Recognition of a flavin-adding protein by an antibody Fv

The surface covered by this antibody Fv was a patch of helices and adjoining loops, with valine, methionine and glutamine side chains bordered by acidic ones. It belonged to the succinate dehydrogenase flavin-adding protein (CptAB antitoxin) of a Hyphomicrobiales bacterium.

Target sequence: MIKNLPDTQNRRKRVLWRARHRGMKEMDLMLGRYAEQNLAGMNEAQLTEFETILEVSDALLLDWLTGKSETPDDFQTVMFTQIKSQSFLTSDYKKL

Starting Fv: VH: QVQLVQSGPEVKKPGTSMKISCKASGFTLTNYAIQWVRQARGQRLEWIGWIIFNPGTPNYAQKFQERVTITRDMSTSTAYMELSSLRSEDTAVYYCAAEGYPGFTFGYWGQGTLVTVSS VL: DIQMTQSPSSLSASVGDRVTITCRASQSVRKNLNWYQQKPGRAPKLLIYAASSLQSGVPSRFSGSGSGTDFTLTISSLQPEDFATYYCQQDLKLPLTFGQGTKLEIK

Predicted complex (target, then binder):
């Protein structure tokens, strides 16, 4: 019986919690929903990329997602595009 | 088992449009993406775009942006790719593919649809 | 756009040979590199994803390595059913891009 196997389930639980509890409601919903749908299926590289995105401040992420500032090249990726595609932080959100 | 079944081959005249369907079945995920690629005889695969079924937002390669429309029907689990203003260089086999969302749970391809554009 | 360049464009090899195909990206794709096998008249089949991860159902004689810009696909002992064209593809950035292919012929 392997008792000290690295527990990637705990890492995924922490990532999910972090994605849901950003402190900005828009980011909680967008990142949390993406994580809920996709986290279980991420490989190691994808999980590391998602964690890197989660390290970015909510203010910067919102600026990039709304186009207020240009997304840095390192974040112009398929994963970020997928996150944008699930976002409701478009012009409709700004109307609130 | 995941299956992608495409509509049959088409022969088209230049300047017209073509529309291919891709019916997905056997998915265990609640949300997925369908990609579209093409391959002319003896040429490399070329990515056209994708659609994420919910909310149905497409993304296109810039080369095709002005001529392609990718849509989907949630009730039939079917994606569609339409290419307008056809030219002879659009003659190719067109594939749909599902990469699991995220991309490592699936590697499934439709059977391909030959579209021939000739006068 | 990230351009993918494969080497060689074609090769011939005998059953039992070790075959190596290379793929170079015009900029780093980290480990976001996939390998496909395509036989004439068929859709491509995913062999390797994330540079080195073997897709389910793919024989263990196939392996992938590399990161950044330089990648290899290796067939450790070539079998008759391995006659095909092989493509690399990056999935780090849009548009998704494929290599030009490597045609493997069995002597």
């Amino acid at each position: 019986m392997i008792k000290n196997l690295p527990d990637t389930q705990n890492r995924r639980k922490r990532v999910l919690w972090r994605a849901r509890h950003r402190g900005m409601k828009e980011m909680d919903l967008m990142l949390g929903r993406y994580a809920e749908q996709n986290l279980a299926g991420m490989n190691e590289a994808q999980l590391t990329e998602f964690e890197t995105i989660l390290e970015v401040s909510d203010a910067l992420l919102l600026d990039w997602l709304t186009g207020k500032s240009e997304t840095p090249d390192d974040f112009q990726t398929v994963m970020f595009t997928q996150i944008k595609s699930q976002s409701f932080l478009t012009s409709d959100y700004k109307k609130l | 088992q995941v299956q992608l079944v495409q509509s049959g081959p088409e022969v088209k005249k230049p300047g017209t449009s073509m529309k291919i369907s891709c019916k997905a079945s056997g998915f265990t995920l609640t949300n997925y993406a369908i990609q579209w690629v093409r391959q002319a005889r003896g040429q490399r695969l070329e990515w056209i775009g994708w659609i994420i079924f919910n909310p149905g937002t497409p993304n296109y390669a810039q080369k095709f942006q002005e001529r392609v429309t990718i849509t989907r029907d949630m009730s039939t689990s079917t994606a569609y790719m339409e290419l307008s203003s056809l030219r002879s260089e659009d003659t190719a086999v067109y594939y749909c593919a599902a990469e699991g969302y995220p991309g490592f749970t699936f590697g499934y391809w439709g059977q391909g649809t030959l579209v021939t554009v000739s006068s | 756009d990230i351009q993918m360049t494969q080497s060689p464009s074609s090769l011939s090899a005998s059953v039992g040979d070790r075959v190596t195909i290379t793929c170079r990206a015009s900029q780093s794709v980290r480990k976001n590199l996939n390998w496909y096998q395509q036989k004439p008249g068929r859709a491509p089949k995913l062999l390797i994803y994330a540079a080195s991860s073997l897709q389910s159902g793919v024989p263990s004689r196939f392996s992938g390595s590399g990161s950044g810009t330089d990648f290899t696909l290796t067939i450790s002992s070539l079998q008759p059913e391995d006659f095909a064209t092989y493509y690399c593809q990056q999935d780090l950035k849009l548009p998704l891009t494929f290599g030009q292919g490597t045609k493997l012929e069995i002597k």

Every structure was computed, and every binding outcome was inferred from those models rather than measured. Binder residues are marked HC or LC, for heavy or light chain, and numbered sequentially along each; unmarked residues are the target's. Each mutant was made from and compared with the template, the best design so far.

The first mutant had arginine in place of LC Leu94, which lay against Val78 and Thr81. With this mutation, predicted binding weakened greatly. No reliable pose emerged, perhaps because a long, charged side chain suited this largely nonpolar spot poorly.

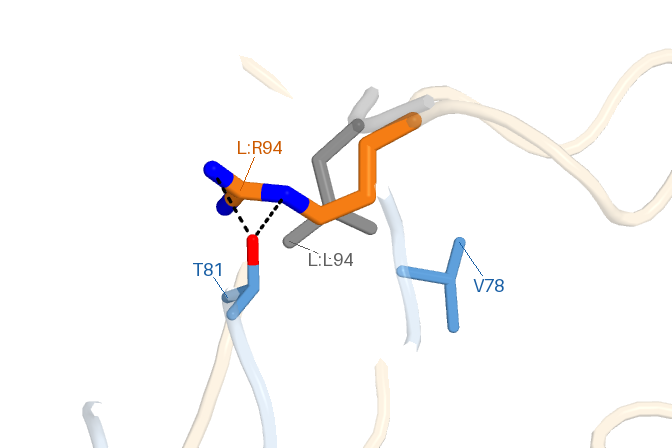
Arginine in place of LC Leu94 near Val78 and Thr81, with the old side chain gray, the new orange and target residues blue. These views use one predicted model apiece and draw its polar contacts as dashes; the text counts only contacts that most of the models share.

Glycine was put in place of HC Tyr101, which rested on Asn38. Binding was expected to stay level, and the template was kept. Glycine made no lasting contact, suggesting that the ring had contributed little.

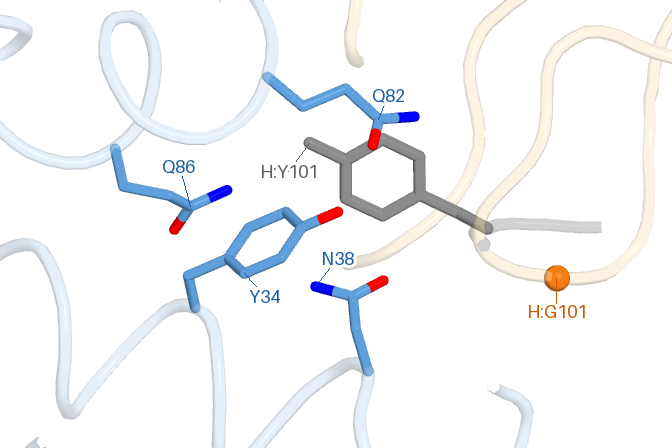
Glycine in place of HC Tyr101, with Tyr34 and Asn38.

Valine, proline and alanine took the places of HC Pro55, HC Gly103 and HC Thr105, of which the first grazed Ser85 and the second Gln46. The combination appeared to improve modelled binding and became the template. HC Pro103 lay against Gly41 and hydrogen-bonded through its backbone to Gln46, possibly by stiffening its loop. HC Val55 only brushed Ser85 and Gln86, and HC Ala105 made no lasting contact.

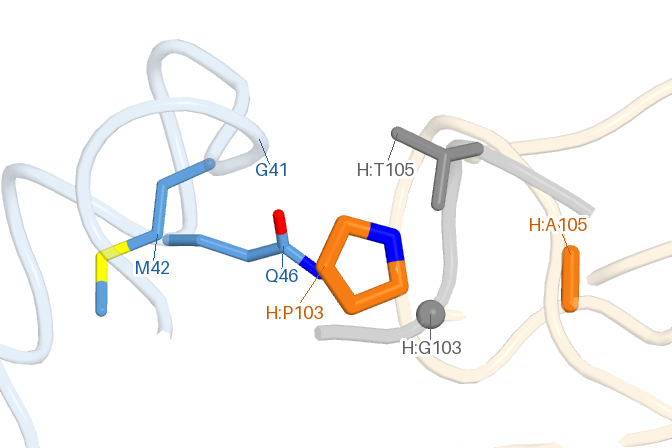
Proline and alanine in place of HC Gly103 and HC Thr105, with Gly41, Met42 and Gln46.

Tyrosine in place of HC Phe104 came with methionine for LC Leu92 and isoleucine for LC Leu96. The phenylalanine had nestled among Gln46, Val78, Met79 and Gln82, while LC Leu92 touched Thr77 and LC Leu96 grazed Val78. Predicted affinity was severely compromised. The tyrosine added a hydrogen bond to Tyr34, but the Thr77 packing, the contacts of HC Asn31 with Gln37 and the salt bridge from LC Arg30 to Glu49 were lost, apparently outweighing it.

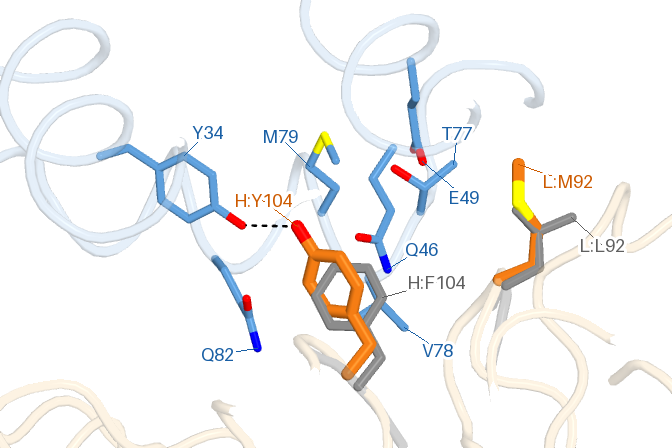
Tyrosine and methionine in place of HC Phe104 and LC Leu92, with Tyr34, Thr77 and Val78.

Threonine in place of HC Phe104 and asparagine for LC Leu92 revisited those sites, alongside glutamate for LC Lys93, the salt-bridge partner of Asp73. With these mutations, computed binding weakened sharply. No dependable pose remained; lost nonpolar bulk and repulsion from Asp73 were both plausible causes.

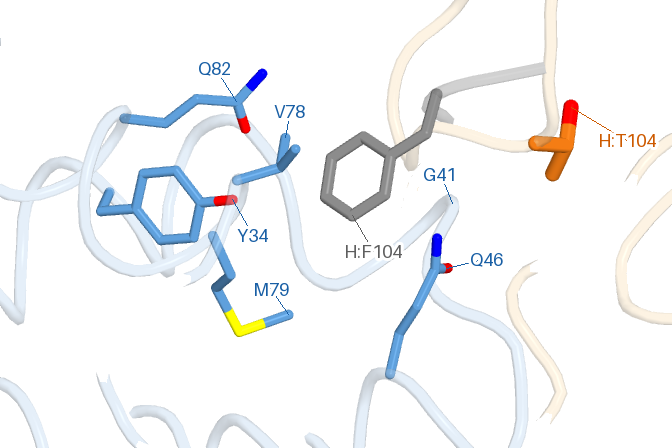
Threonine in place of HC Phe104, laid onto the template's pose, with Gln46, Val78, Met79 and Gln82.

Arginine was put in place of HC Tyr32, which had no stable contact. Binding was expected to increase, and this mutant became the template. The arginine only skimmed Gln37 and Asn38, too lightly to explain the gain clearly.

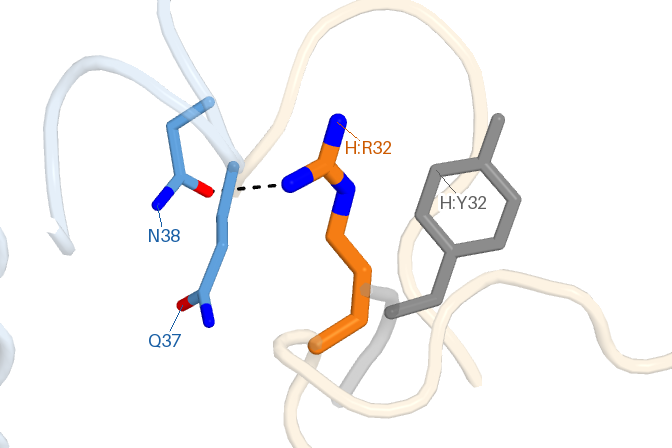
Arginine in place of HC Tyr32, with Gln37 and Asn38.

Threonine in place of LC Ser52, which had no steady partner, appeared to have no effect on predicted binding. The threonine found no partner either, and was not retained.

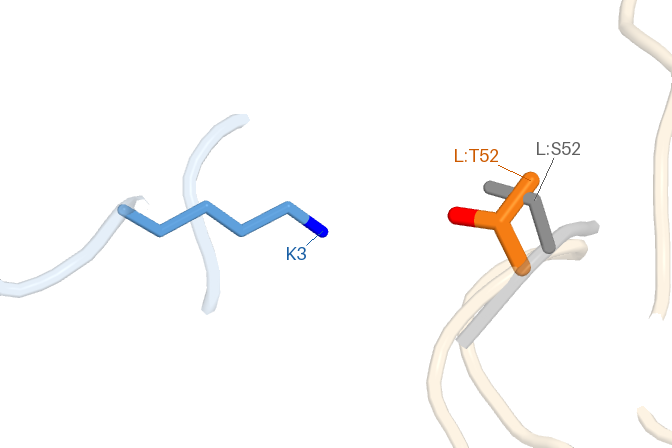
Threonine in place of LC Ser52, with Lys3.

Asparagine in place of HC Tyr101, by now against Gly41, accompanied threonine for LC Tyr49, a framework residue grazing Asn43. Predicted affinity improved, making this the template. HC Asn101 still touched Gly41, while LC Thr49 had no lasting contact. HC Pro103 gained packing against Met42 and Gln46, and LC Lys93 bonded to the Gln76 backbone, although the Glu49 salt bridge disappeared. Smaller side chains may have let neighbouring loops settle closer.

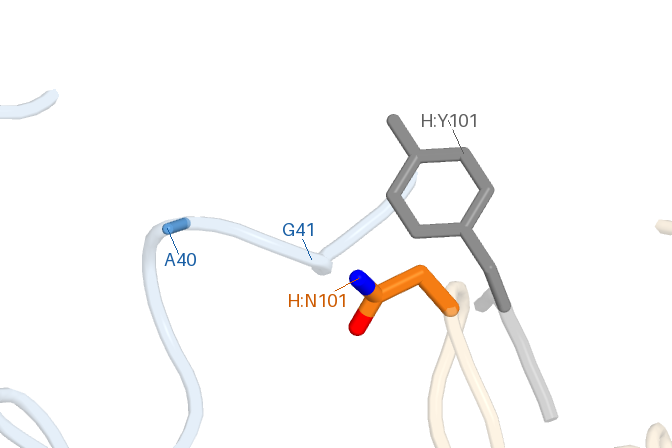
Asparagine in place of HC Tyr101, with Ala40 and Gly41.

Leucine in place of HC Arg32, now hydrogen-bonded to the Gln37 backbone, was paired with glutamine for LC Leu96, which brushed Val78. With both, modelled binding held steady, and the template stood. The Gln37 bond and contacts with Gly41 and Gln76 were lost, but LC Gln96 pressed against Val78, perhaps compensating.

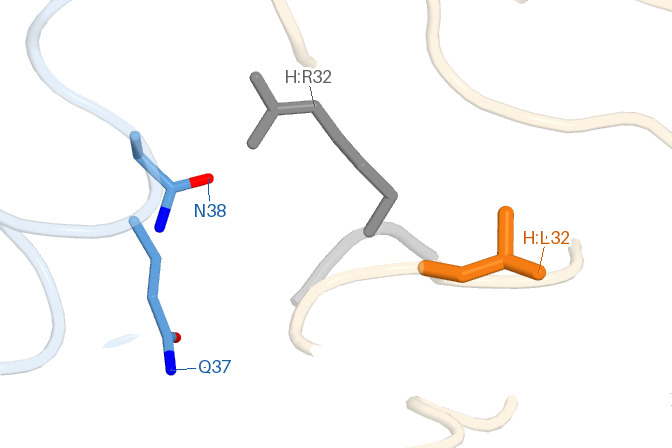
Leucine in place of HC Arg32, with Gln37 and Asn38.

Asparagine, tyrosine and proline took the places of HC Thr57, LC Arg30 and LC Leu92, which respectively touched Phe88 and bonded to the backbones of Asp74 and Val78. Binding was expected to fall steeply. The complex could not be modelled reliably. Proline lacks an amide hydrogen and restricts the backbone, so it may have disturbed the pairing with Val78, though it was not tested alone.

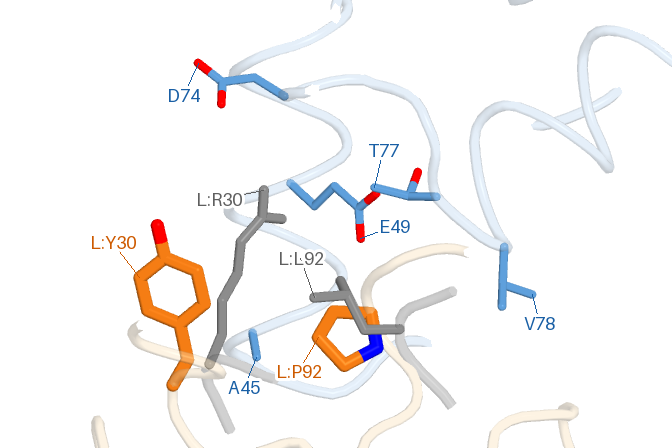
Proline and tyrosine in place of LC Leu92 and LC Arg30, with Asp74, Thr77 and Val78.

Glycine in place of HC Asn59, which skimmed Thr81, came with histidine for LC Arg30, the partner of Asp74. The pair appeared to impair predicted binding. Neither new residue held a contact, and those with Phe88 and Gln76 lapsed. Histidine was possibly too short to reach Asp74.

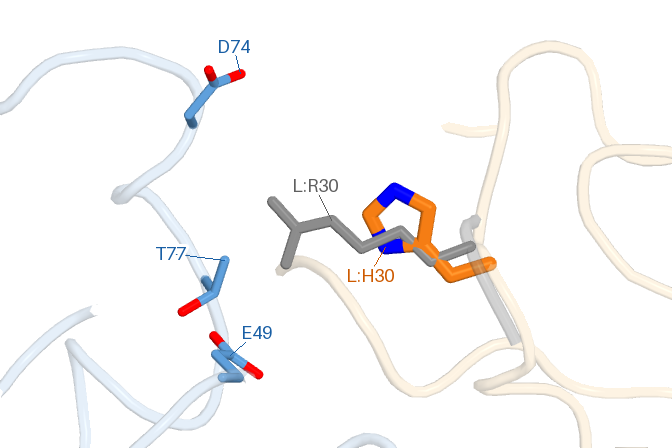
Histidine in place of LC Arg30, with Glu49, Asp74 and Thr77.

Asparagine was put in place of HC Trp50, whose ring covered Val78, Thr81 and Gln82. Computed affinity was compromised. The small amide engaged none of them, and LC Leu94 lost Thr81. A new contact between HC Val55 and Leu89 seemingly could not replace the broad indole surface.

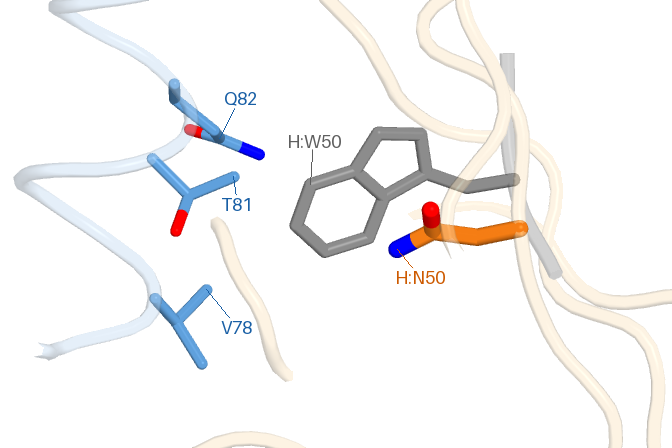
Asparagine in place of HC Trp50, with Val78, Thr81 and Gln82.

Serine, lysine and methionine took the places of HC Glu99, LC Arg30 and LC Lys93, which together bonded to Gln82, Asp74, Asp73 and Gln76. With these mutations, predicted binding weakened greatly. All those polar links vanished, and new packing, including that of LC Met93 against Gln76 and Thr77, was apparently a poor substitute.

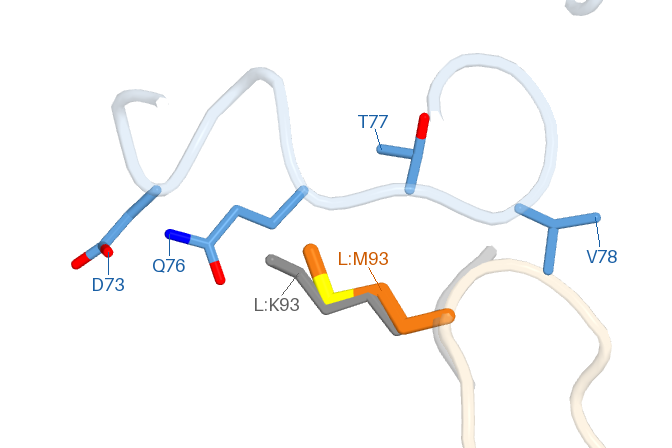
Methionine in place of LC Lys93, with Asp73, Gln76 and Thr77.

Valine in place of HC Pro103, which fitted against Gly41, Met42 and Gln46, accompanied glycine for LC Leu94, which covered Val78 and Thr81. A large decrease in binding was expected. The valine met Asn38 instead, and the glycine scarcely reached Val78, suggesting that both patches had loosened.

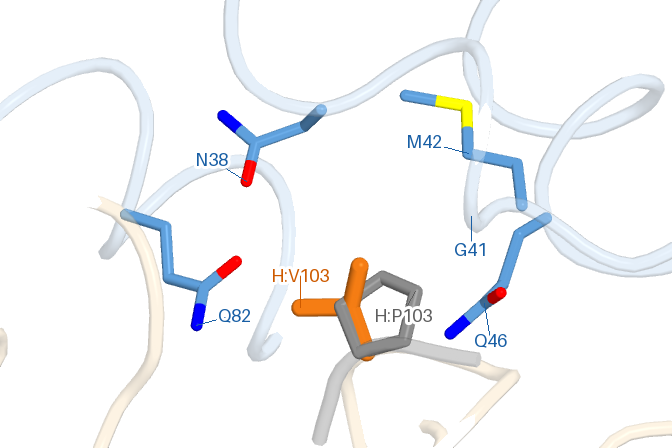
Valine in place of HC Pro103, with Asn38, Gly41, Met42 and Gln46.

Lysine in place of HC Asn31, which leaned on Gln37, appeared to leave modelled binding unchanged and was not adopted. Lysine preserved that contact, which probably sufficed, although HC Thr57 left Phe88.

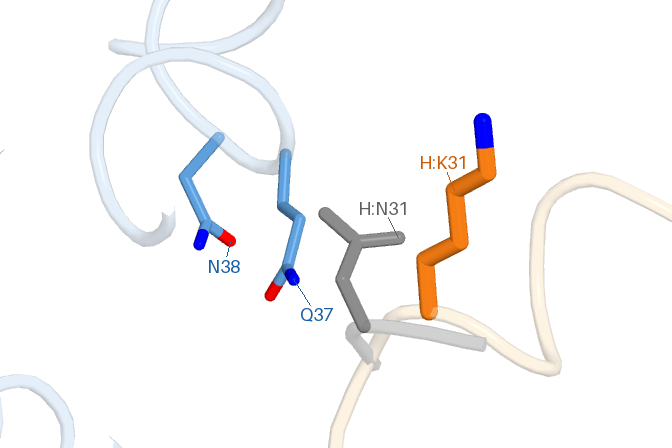
Lysine in place of HC Asn31, with Gln37 and Asn38.

Valines were put in place of HC Arg32 and HC Pro103, hydrogen-bond partners of Gln37 and Gln46. Predicted affinity declined. Both bonds disappeared, and HC Val103 merely grazed Gly41 and Gln46, suggesting that nonpolar bulk could not stand in for proline's shape.

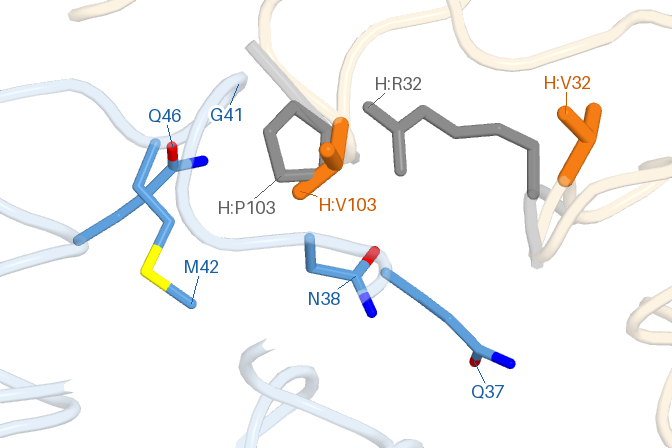
Valines in place of HC Arg32 and HC Pro103, with Gln37, Gly41 and Gln46.

Proline was restored in place of HC Val55, which rested on Ser85. With this reversion, computed binding held steady, and the template was kept. The Ser85 contact faded and HC Thr57 left Phe88, so neither interaction seemed important.

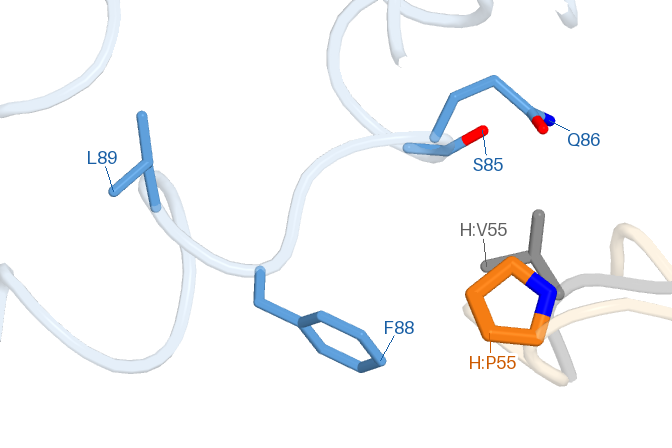
Proline in place of HC Val55, with Ser85 and Phe88.

Glycine was restored in place of HC Pro103, which engaged Gly41, Met42 and Gln46. Binding was expected to decrease. Glycine held none of those contacts, and HC Pro102 lost Asn43. This isolated change supported the inference that proline both supplied packing and shaped the loop.

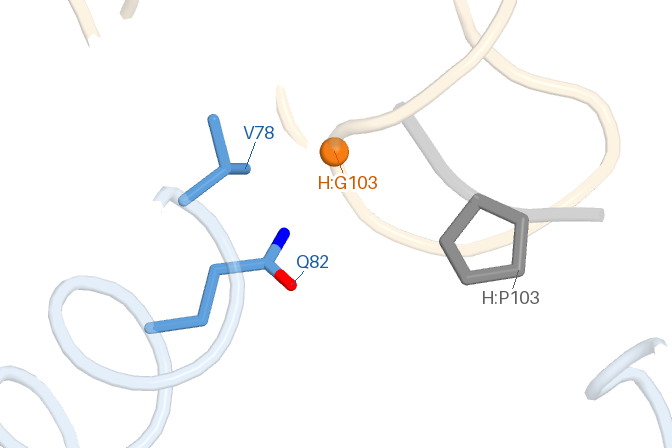
Glycine in place of HC Pro103, with the template laid onto the new pose, near Val78 and Gln82.

The best design was the eighth mutant, predicted to bind far better than the starting Fv. It carried HC Arg32, HC Val55, HC Asn101, HC Pro103, HC Ala105 and LC Thr49.

Final Fv: VH: QVQLVQSGPEVKKPGTSMKISCKASGFTLTNRAIQWVRQARGQRLEWIGWIIFNVGTPNYAQKFQERVTITRDMSTSTAYMELSSLRSEDTAVYYCAAEGNPPFAFGYWGQGTLVTVSS VL: DIQMTQSPSSLSASVGDRVTITCRASQSVRKNLNWYQQKPGRAPKLLITAASSLQSGVPSRFSGSGSGTDFTLTISSLQPEDFATYYCQQDLKLPLTFGQGTKLEIK

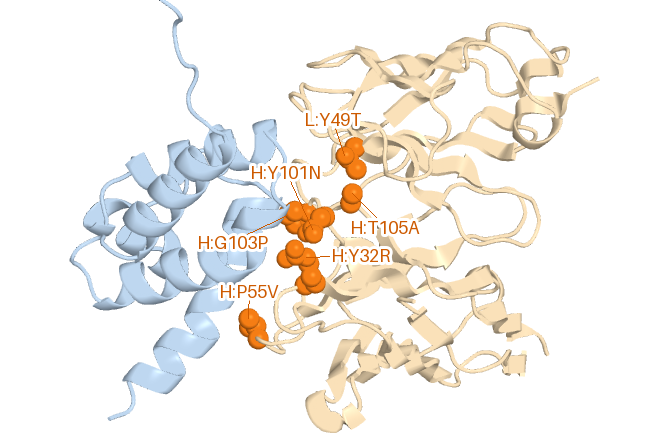
The final complex, with the target pale blue, the binder pale orange and side chains that differ from the start as orange spheres.

The predictions favored aromatic and aliphatic cover around Val78, supplied by HC Trp50, HC Phe104, LC Leu94 and LC Leu92, the last also pairing with its backbone. They favored a rigid proline at HC 103, facing Gly41, Met42 and Gln46. Around these sat long, charged hydrogen-bonding groups: HC Arg32 toward Gln37, HC Glu99 toward Gln82, LC Arg30 toward Asp74 and LC Lys93 toward Asp73. Single mutations supported the choices at HC 32, HC 50, HC 103 and LC 94; the others rested on combined changes.

HC 31, HC 55, HC 101 and LC 52 tolerated the substitutions tried. The models argued against shrinking HC Trp50, putting arginine at LC 94, replacing HC Pro103, or trading the polar links at the acidic edge for packing alone.